# Editing a minibinder against a RES domain protein

The target is a RES domain-containing protein from the Cyanobacteriota/Melainabacteria group.

Target sequence: MLVYRICGARNSALDGEGSRLYGGRWNAPGRPAVYTSTHLSLAALEYLVHVDFDNLPVDLVWLKIEVPDAASIETFPGLKAPNERDAEAFGDDWLASERSLCLNVPSAVLSVERNVILNPIHSEMPNVSTLETNVFEFDDRLFKR

The site includes the target's helical Tyr22 and the loop after it through Gly30, strand residues such as Arg5, Ile6 and Tyr35, and a stretch from Tyr47 to the acidic Asp52 and Asp54. The binder has 63 residues.

Starting binder sequence: MSRRDRRNTRSYRAALRTLRRVLRHGRPLPESAEELVDGYDPMAPGPVLRPEDVALALEEVRR

Modelled complex:
Amino acid sequence: MLVYRICGARNSALDGEGSRLYGGRWNAPGRPAVYTSTHLSLAALEYLVHVDFDNLPVDLVWLKIEVPDAASIETFPGLKAPNERDAEAFGDDWLASERSLCLNVPSAVLSVERNVILNPIHSEMPNVSTLETNVFEFDDRLFKR
Amino acid sequence: MSRRDRRNTRSYRAALRTLRRVLRHGRPLPESAEELVDGYDPMAPGPVLRPEDVALALEEVRR
Repeated sequence: MLVYRICGARNSALDGEGSRLYGGRWNAPGRPAVYTSTHLSLAALEYLVHVDFDNLPVDLVWLKIEVPDAASIETFPGLKAPNERDAEAFGDDWLASERSLCLNVPSAVLSVERNVILNPIHSEMPNVSTLETNVFEFDDRLFKR
Repeated sequence: MSRRDRRNTRSYRAALRTLRRVLRHGRPLPESAEELVDGYDPMAPGPVLRPEDVALALEEVRR
């Protein structure tokens, strides 16, 4: 299975350090989680909805990540992302239990598509590999009038 | 931009929410605005943070 992540060039490790420090939608601060999307376009869209046109991101890369097909996956049972409190509680419980490598969750931005969260401390995490690292640039026309 | 105007930005509100969340979970605050900006995962919580807005949010949570 292929998953995709956009990040700063200096923060390309699959260690979940940013989300460990400051949290994410599915984890409280204190637990590392690796946020990925099922499509590079979804990763770009998730980033883009938060970009201010006068504060454009620089020095971005995108990662093509391989998760082995035999890897354990839990699917979040809802069709839509829950509220932030419920997502955090579910994700923290999932991370602490180490019951699967992957959590397949609805995108809050595009609910018909899925994000994949990886547990970096799961025993299967060493089988995950970054296949490609490439420069990522948003097309300038996204920010023009 | 005045300090009052900065408190109305998405960047400031996101920084403030993040820092309050860090404190609520008993985790250490970043020592500087640059530390938060450099460590922040844009795929996890949201908006691109400006150092000036983070600095102002750090002042607020330390009060």

Every structure and binding effect described here is computed, not measured. Each trial edits the working design, meaning the best binder so far.

Trial 1. Problem: What does N8G+R50E do to the starting design? Solution: Predicted binding is weaker, and the edits are dropped. The binder's loop residue Arg50 forms salt bridges with target Asp52 and Asp54, whereas Glu50 puts a negative charge beside Asp52, which probably repels it. Binder position 8 has no steady target contact, but glycine could loosen the first helix, so either edit may contribute.

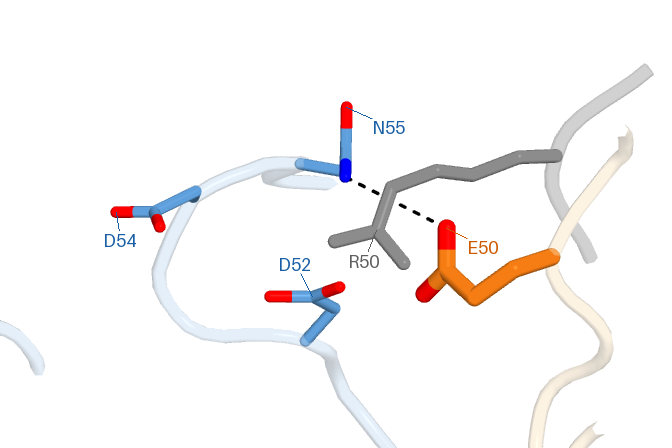
R50E beside target Asp52, Asp54 and Asn55, with the old side chain gray, the new one orange and target residues blue. Throughout, dashed lines are the polar contacts of just the one model drawn; the text follows the consensus of the predictions, so the two can differ.

Trial 2. Problem: How does D41L+P47Y fare? Solution: It scores far below the working design. In the binder's loop, Asp41 pairs with target Arg5 and rests against Gly18; uncharged leucine only grazes Arg5. The binder's new Tyr47 sits more fully against target His50 than proline does, but binder Met43 loses touch with target Arg5, Ile6 and Ala43. The Asp41 salt bridge may help seat this loop.

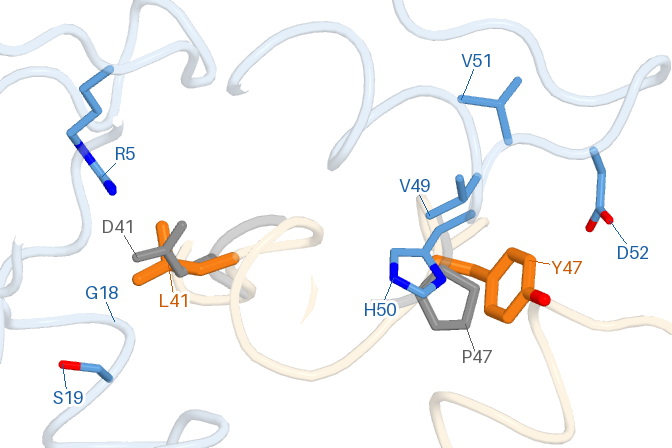
D41L+P47Y with target Arg5, Gly18 and His50.

Trial 3. Problem: What follows from R21K+L36I? Solution: The modelled interaction gets much weaker. Arg21, in the binder's second helix, hydrogen-bonds to the backbone of target Gly24 and Asn27. Lysine keeps the contact with target Pro29 and the salt bridge to Glu88 but loses those hydrogen bonds, suggesting that charge alone cannot replace arginine's branched tip. In the third helix, Ile36 meets target Tyr22 as leucine does, although binder Pro30 no longer reaches that ring.

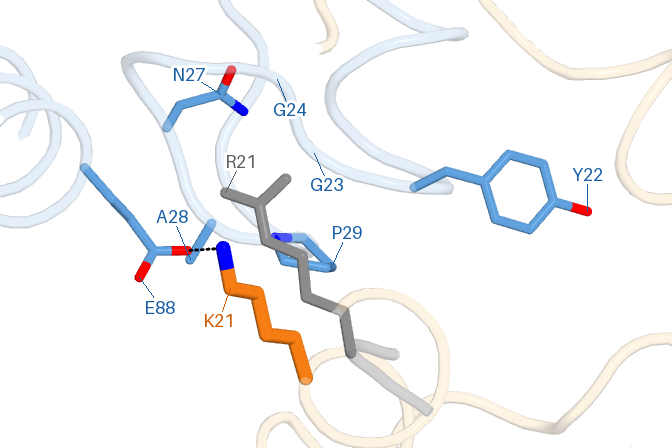
R21K with target Gly24, Asn27, Pro29 and Glu88.

Trial 4. Problem: What is the effect of H25Q+P30A? Solution: The pair is predicted to destabilize the complex greatly. His25, in the binder's second helix, lies against target Ala28 and Pro29, while the binder's loop residue Pro30 touches target Tyr22. Both edits remove a ring that may help the surfaces fit. The variant cannot be placed reliably on the target, so there are no new contacts to interpret.

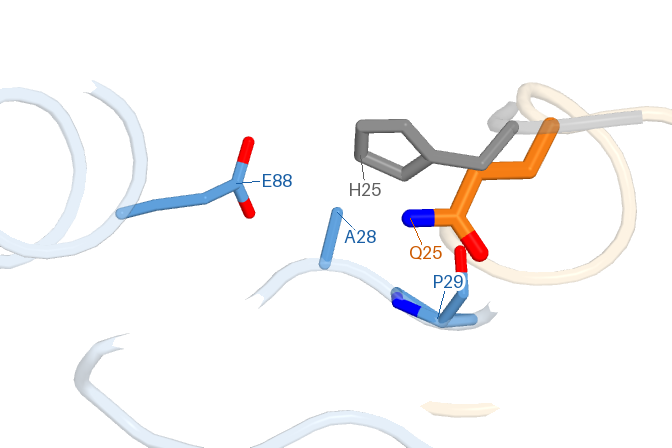
H25Q laid onto the earlier design's pose, near target Ala28, Pro29 and Glu88.

Trial 5. Problem: Where does L36W+M43E land? Solution: It scores below the working design, which is still the starting sequence. The binder's loop residue Met43 nestles among target Arg5, Ile6, Tyr35, Thr36 and Ala43. Glutamate gains a hydrogen bond to the Ile6 backbone but gives up Tyr35, Thr36 and Ala43, and its charge probably suits this partly nonpolar pocket poorly. Binder Trp36 keeps the contact with target Tyr22.

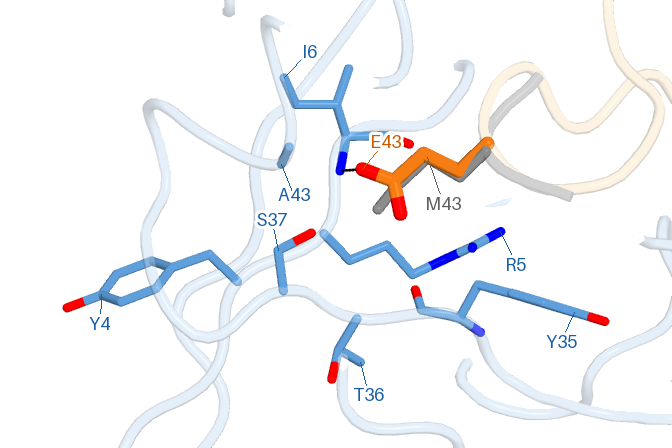
M43E among target Arg5, Ile6, Tyr35, Thr36 and Ala43.

Trial 6. Problem: What happens with R27L+L36M? Solution: Predicted binding is stronger, and both edits enter the working design. The binder's loop residue Arg27 touches target Pro29 and Gly30 but lies near the similarly charged Arg20. Leucine keeps the Pro29 contact without that charge. Flexible Met36 stays against target Tyr22, and binder Tyr40 now joins it there. Better packing around Tyr22 or less repulsion could contribute, but this trial cannot separate the edits.

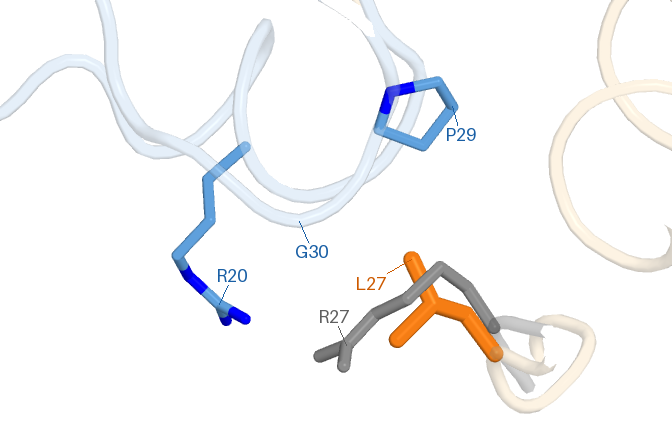
R27L beside target Arg20, Pro29 and Gly30.

Trial 7. Problem: How does the working design respond to R21N+R50N? Solution: Its predicted binding becomes far weaker. The binder's Asn21 still touches target Pro29 but appears too short to reach Glu88 or the backbone of Gly24 and Asn27. Binder Asn50 gives up arginine's bonds to target Asp54 and only brushes Asn55. Binder Arg10 also loses its salt bridge to target Asp52, so polar links disappear in separate parts of the site.

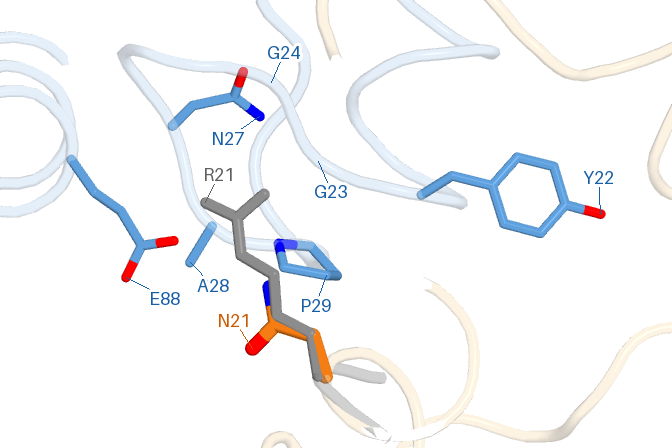
R21N with target Gly24, Asn27, Pro29 and Glu88.

Trial 8. Problem: What comes of R21K+M36F? Solution: The variant scores far below the working design. Binder Lys21 again pairs with target Glu88 while missing the backbone of Gly24 and Asn27. Binder Phe36 remains against target Tyr22, and the bridge from binder Arg10 to target Asp52 is lost. Lysine now accompanies a large drop with different partner edits, which points toward arginine's hydrogen bonds without isolating them.

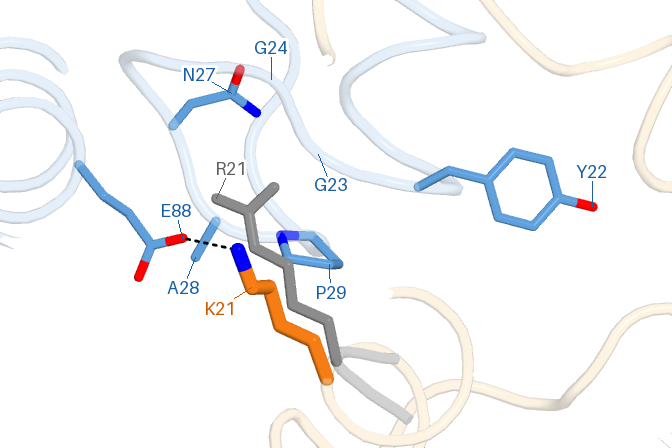
R21K near target Tyr22, Gly24, Asn27 and Glu88.

Trial 9. Problem: What does D41F+M43I change? Solution: The modelled interaction gets weaker. Binder Phe41 cannot form aspartate's salt bridge with target Arg5 and merely skims the surface. Of methionine's target partners, Ile43 retains only Tyr35, perhaps because a shorter, branched chain cannot reach as far. Next door, binder Ala44 loses its backbone hydrogen bond to target Arg25 and its contact with Tyr35.

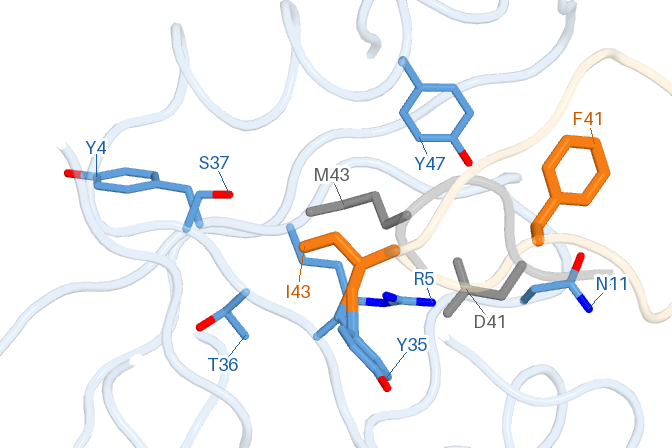
D41F+M43I with target Arg5, Asn11, Tyr35 and Tyr47.

Trial 10. Problem: How does P42L+P45S compare? Solution: It is predicted to stabilize the complex, and both edits are carried forward. In the binder's loop, Leu42 rests on target Tyr47 as proline does, while Ser45 lightly touches target Gly23, Gly24 and Arg25. Binder Val48 trades a backbone hydrogen bond to target Asn55 for contact with Val51. Replacing rigid prolines may let the loop settle, though these modest contact changes do not clearly explain the gain.

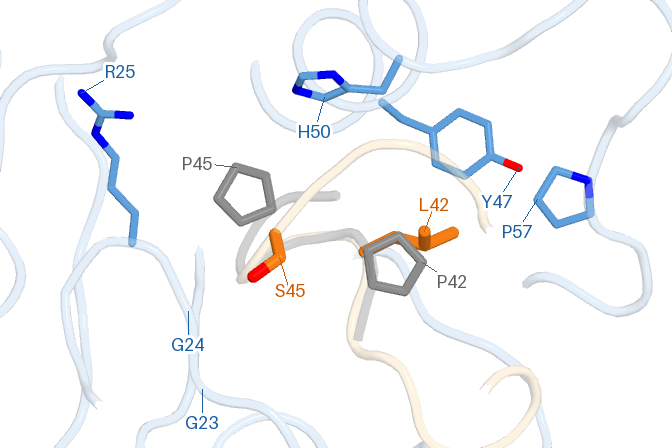
P42L+P45S with target Gly23, Gly24, Arg25 and Tyr47.

Trial 11. Problem: What results from R21N+M43N? Solution: Predicted binding is much weaker. Binder Asn21 manages a hydrogen bond to target Glu88, but lacks arginine's salt bridge and its bonds to the Gly24 and Asn27 backbone. Binder Asn43 hydrogen-bonds to the backbone of target Ile6 while surrendering methionine's packing. As with glutamate at this position, a new polar bond seems a poor substitute for filling the pocket.

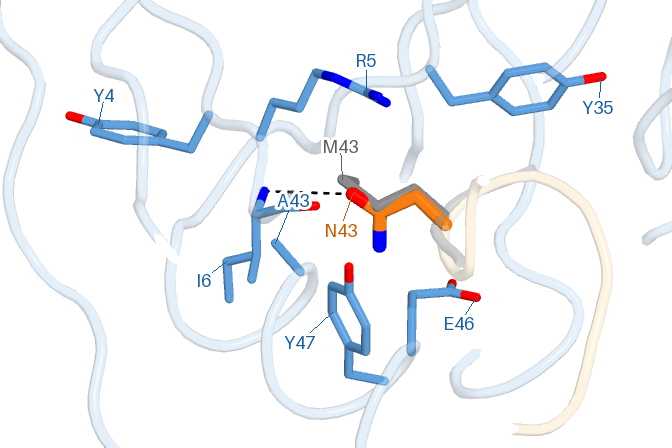
M43N among target Arg5, Ile6, Tyr35 and Ala43.

Trial 12. Problem: What does V48A+R50S do? Solution: Predicted binding is about the same, so the working design stays. In the binder's loop, Ala48 exchanges valine's contact with target Val51 for a backbone hydrogen bond to Asn55. Ser50 loses the salt bridges to target Asp52 and Asp54. Those bridges may add little overall, or the new bond may compensate; either way, Arg50 looks replaceable here.

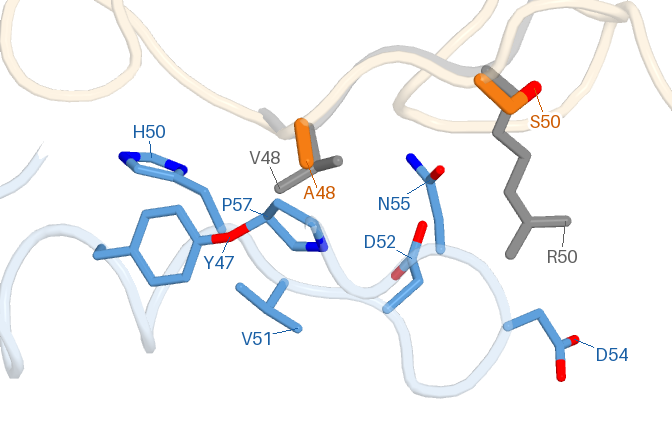
V48A+R50S beside target Val51, Asp52, Asp54 and Asn55.

Trial 13. Problem: How does D41A+L42W turn out? Solution: The modelled interaction gets far weaker. Binder Ala41 has no lasting target contact, so the bridge to target Arg5 is gone. The binder shifts, with bulky Trp42 lying against target Asn11 and Gly18 instead of Tyr47 and making a backbone hydrogen bond to Arg5. Other contacts form, but binder Pro30 leaves target Tyr22 and binder Asp38 loses its bond to target Asn11. Lost charge, added bulk or both could be responsible.

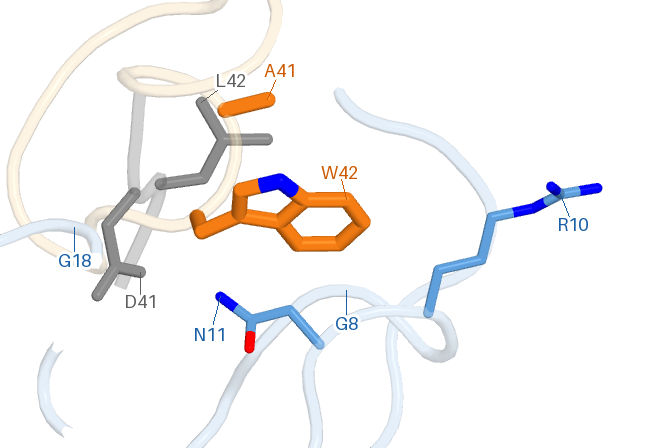
D41A+L42W near target Arg10, Asn11 and Gly18, with the old binder laid onto the new pose.

Trial 14. Problem: What is the outcome of L27R+S45V? Solution: It scores roughly level with the working design and is not adopted. Restored binder Arg27 touches target Pro29 and Gly30 and again sits near Arg20, while binder Val45, like serine, hardly meets the target. This argues against charge relief as the whole explanation for trial 6, although the accompanying edit leaves room for doubt.

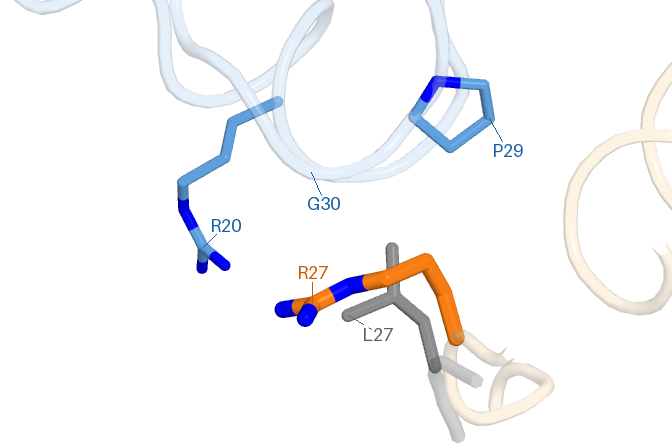
L27R beside target Arg20, Pro29 and Gly30.

Trial 15. Problem: What happens under E35D+L49R? Solution: The edits are predicted to destabilize the complex. Position 35, in the binder's third helix, only grazes target Tyr22 before and after, as loop position 49 does target Asn55. The contacts do not explain the drop. Aspartate is less suited to helices than glutamate, and leucine might support the binder's own fold, but both ideas are conjecture.

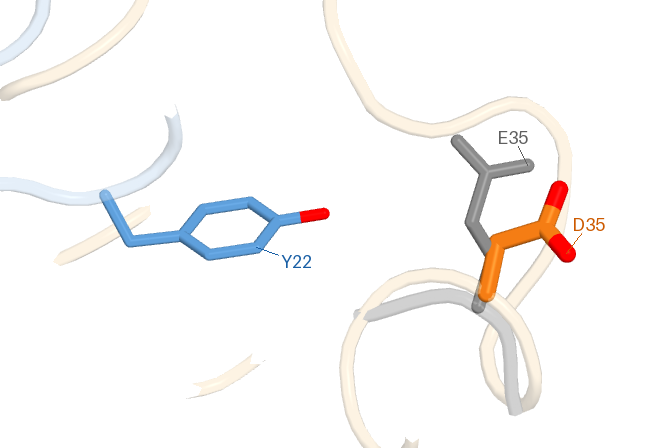
E35D near target Tyr22.

Trial 16. Problem: Where does V48L+R50L stand? Solution: The modelled interaction is essentially unchanged, and the working design is kept. Binder Leu48 leaves target Val51, touches Asn55 and forms a hydrogen bond between its backbone and that of target His50. Binder Leu50 stays against target Asn55 without arginine's salt bridges. This end of the loop again seems to accept different ways of meeting the target.

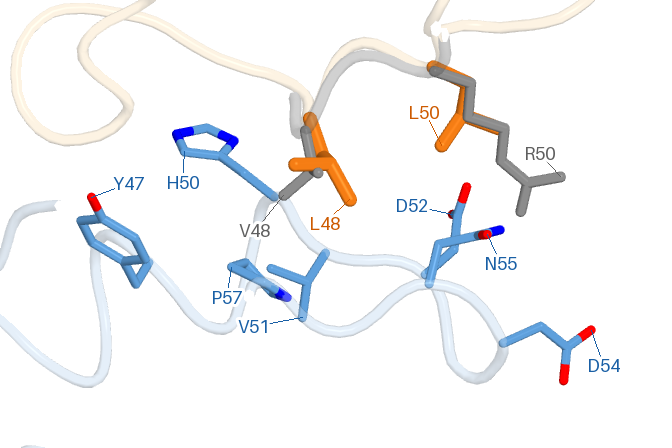
V48L+R50L with target His50, Val51, Asp52, Asp54 and Asn55.

The best design overall comes from trial 10. It carries R27L+L36M+P42L+P45S, scores above the start and has a confidently predicted interface.

Final binder sequence: MSRRDRRNTRSYRAALRTLRRVLRHGLPLPESAEEMVDGYDLMASGPVLRPEDVALALEEVRR

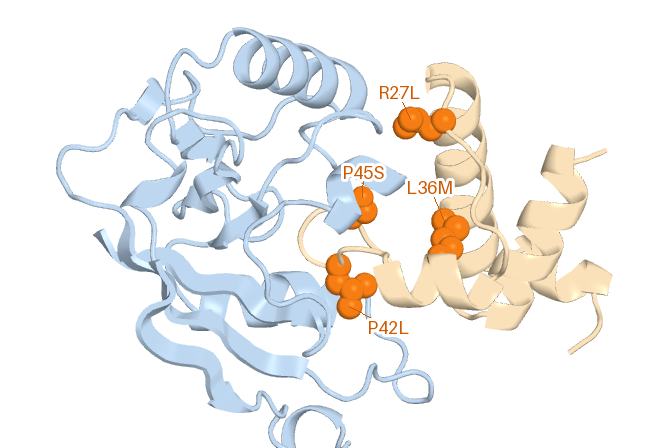
The final complex, with the target pale blue, the binder pale orange and the side chains changed by R27L+L36M+P42L+P45S as orange spheres.

What does this target want from a binder? Since the edits come in pairs, each preference is an inference. The predictions favor arginine at binder position 21, reaching both target Glu88 and the backbone of Gly24 and Asn27. They also favor aspartate at 41, opposite target Arg5, and a long, nonpolar methionine at 43, in the pocket by target Ile6 and Tyr35.

Around those anchors, the favored design covers target Tyr22 and Pro29 with binder residues including His25, Leu27, Pro30, Met36 and Tyr40, and has Leu42 and Ser45 in place of loop prolines. Binder positions 27, 45, 48 and 50 tolerate some variety. The predictions argue against lysine or asparagine at 21, nonpolar residues at 41, polar or branched replacements at 43, and removing His25 and Pro30 together. They also suggest caution with tryptophan at 42 and with a negative charge at 50, facing the target's acidic loop.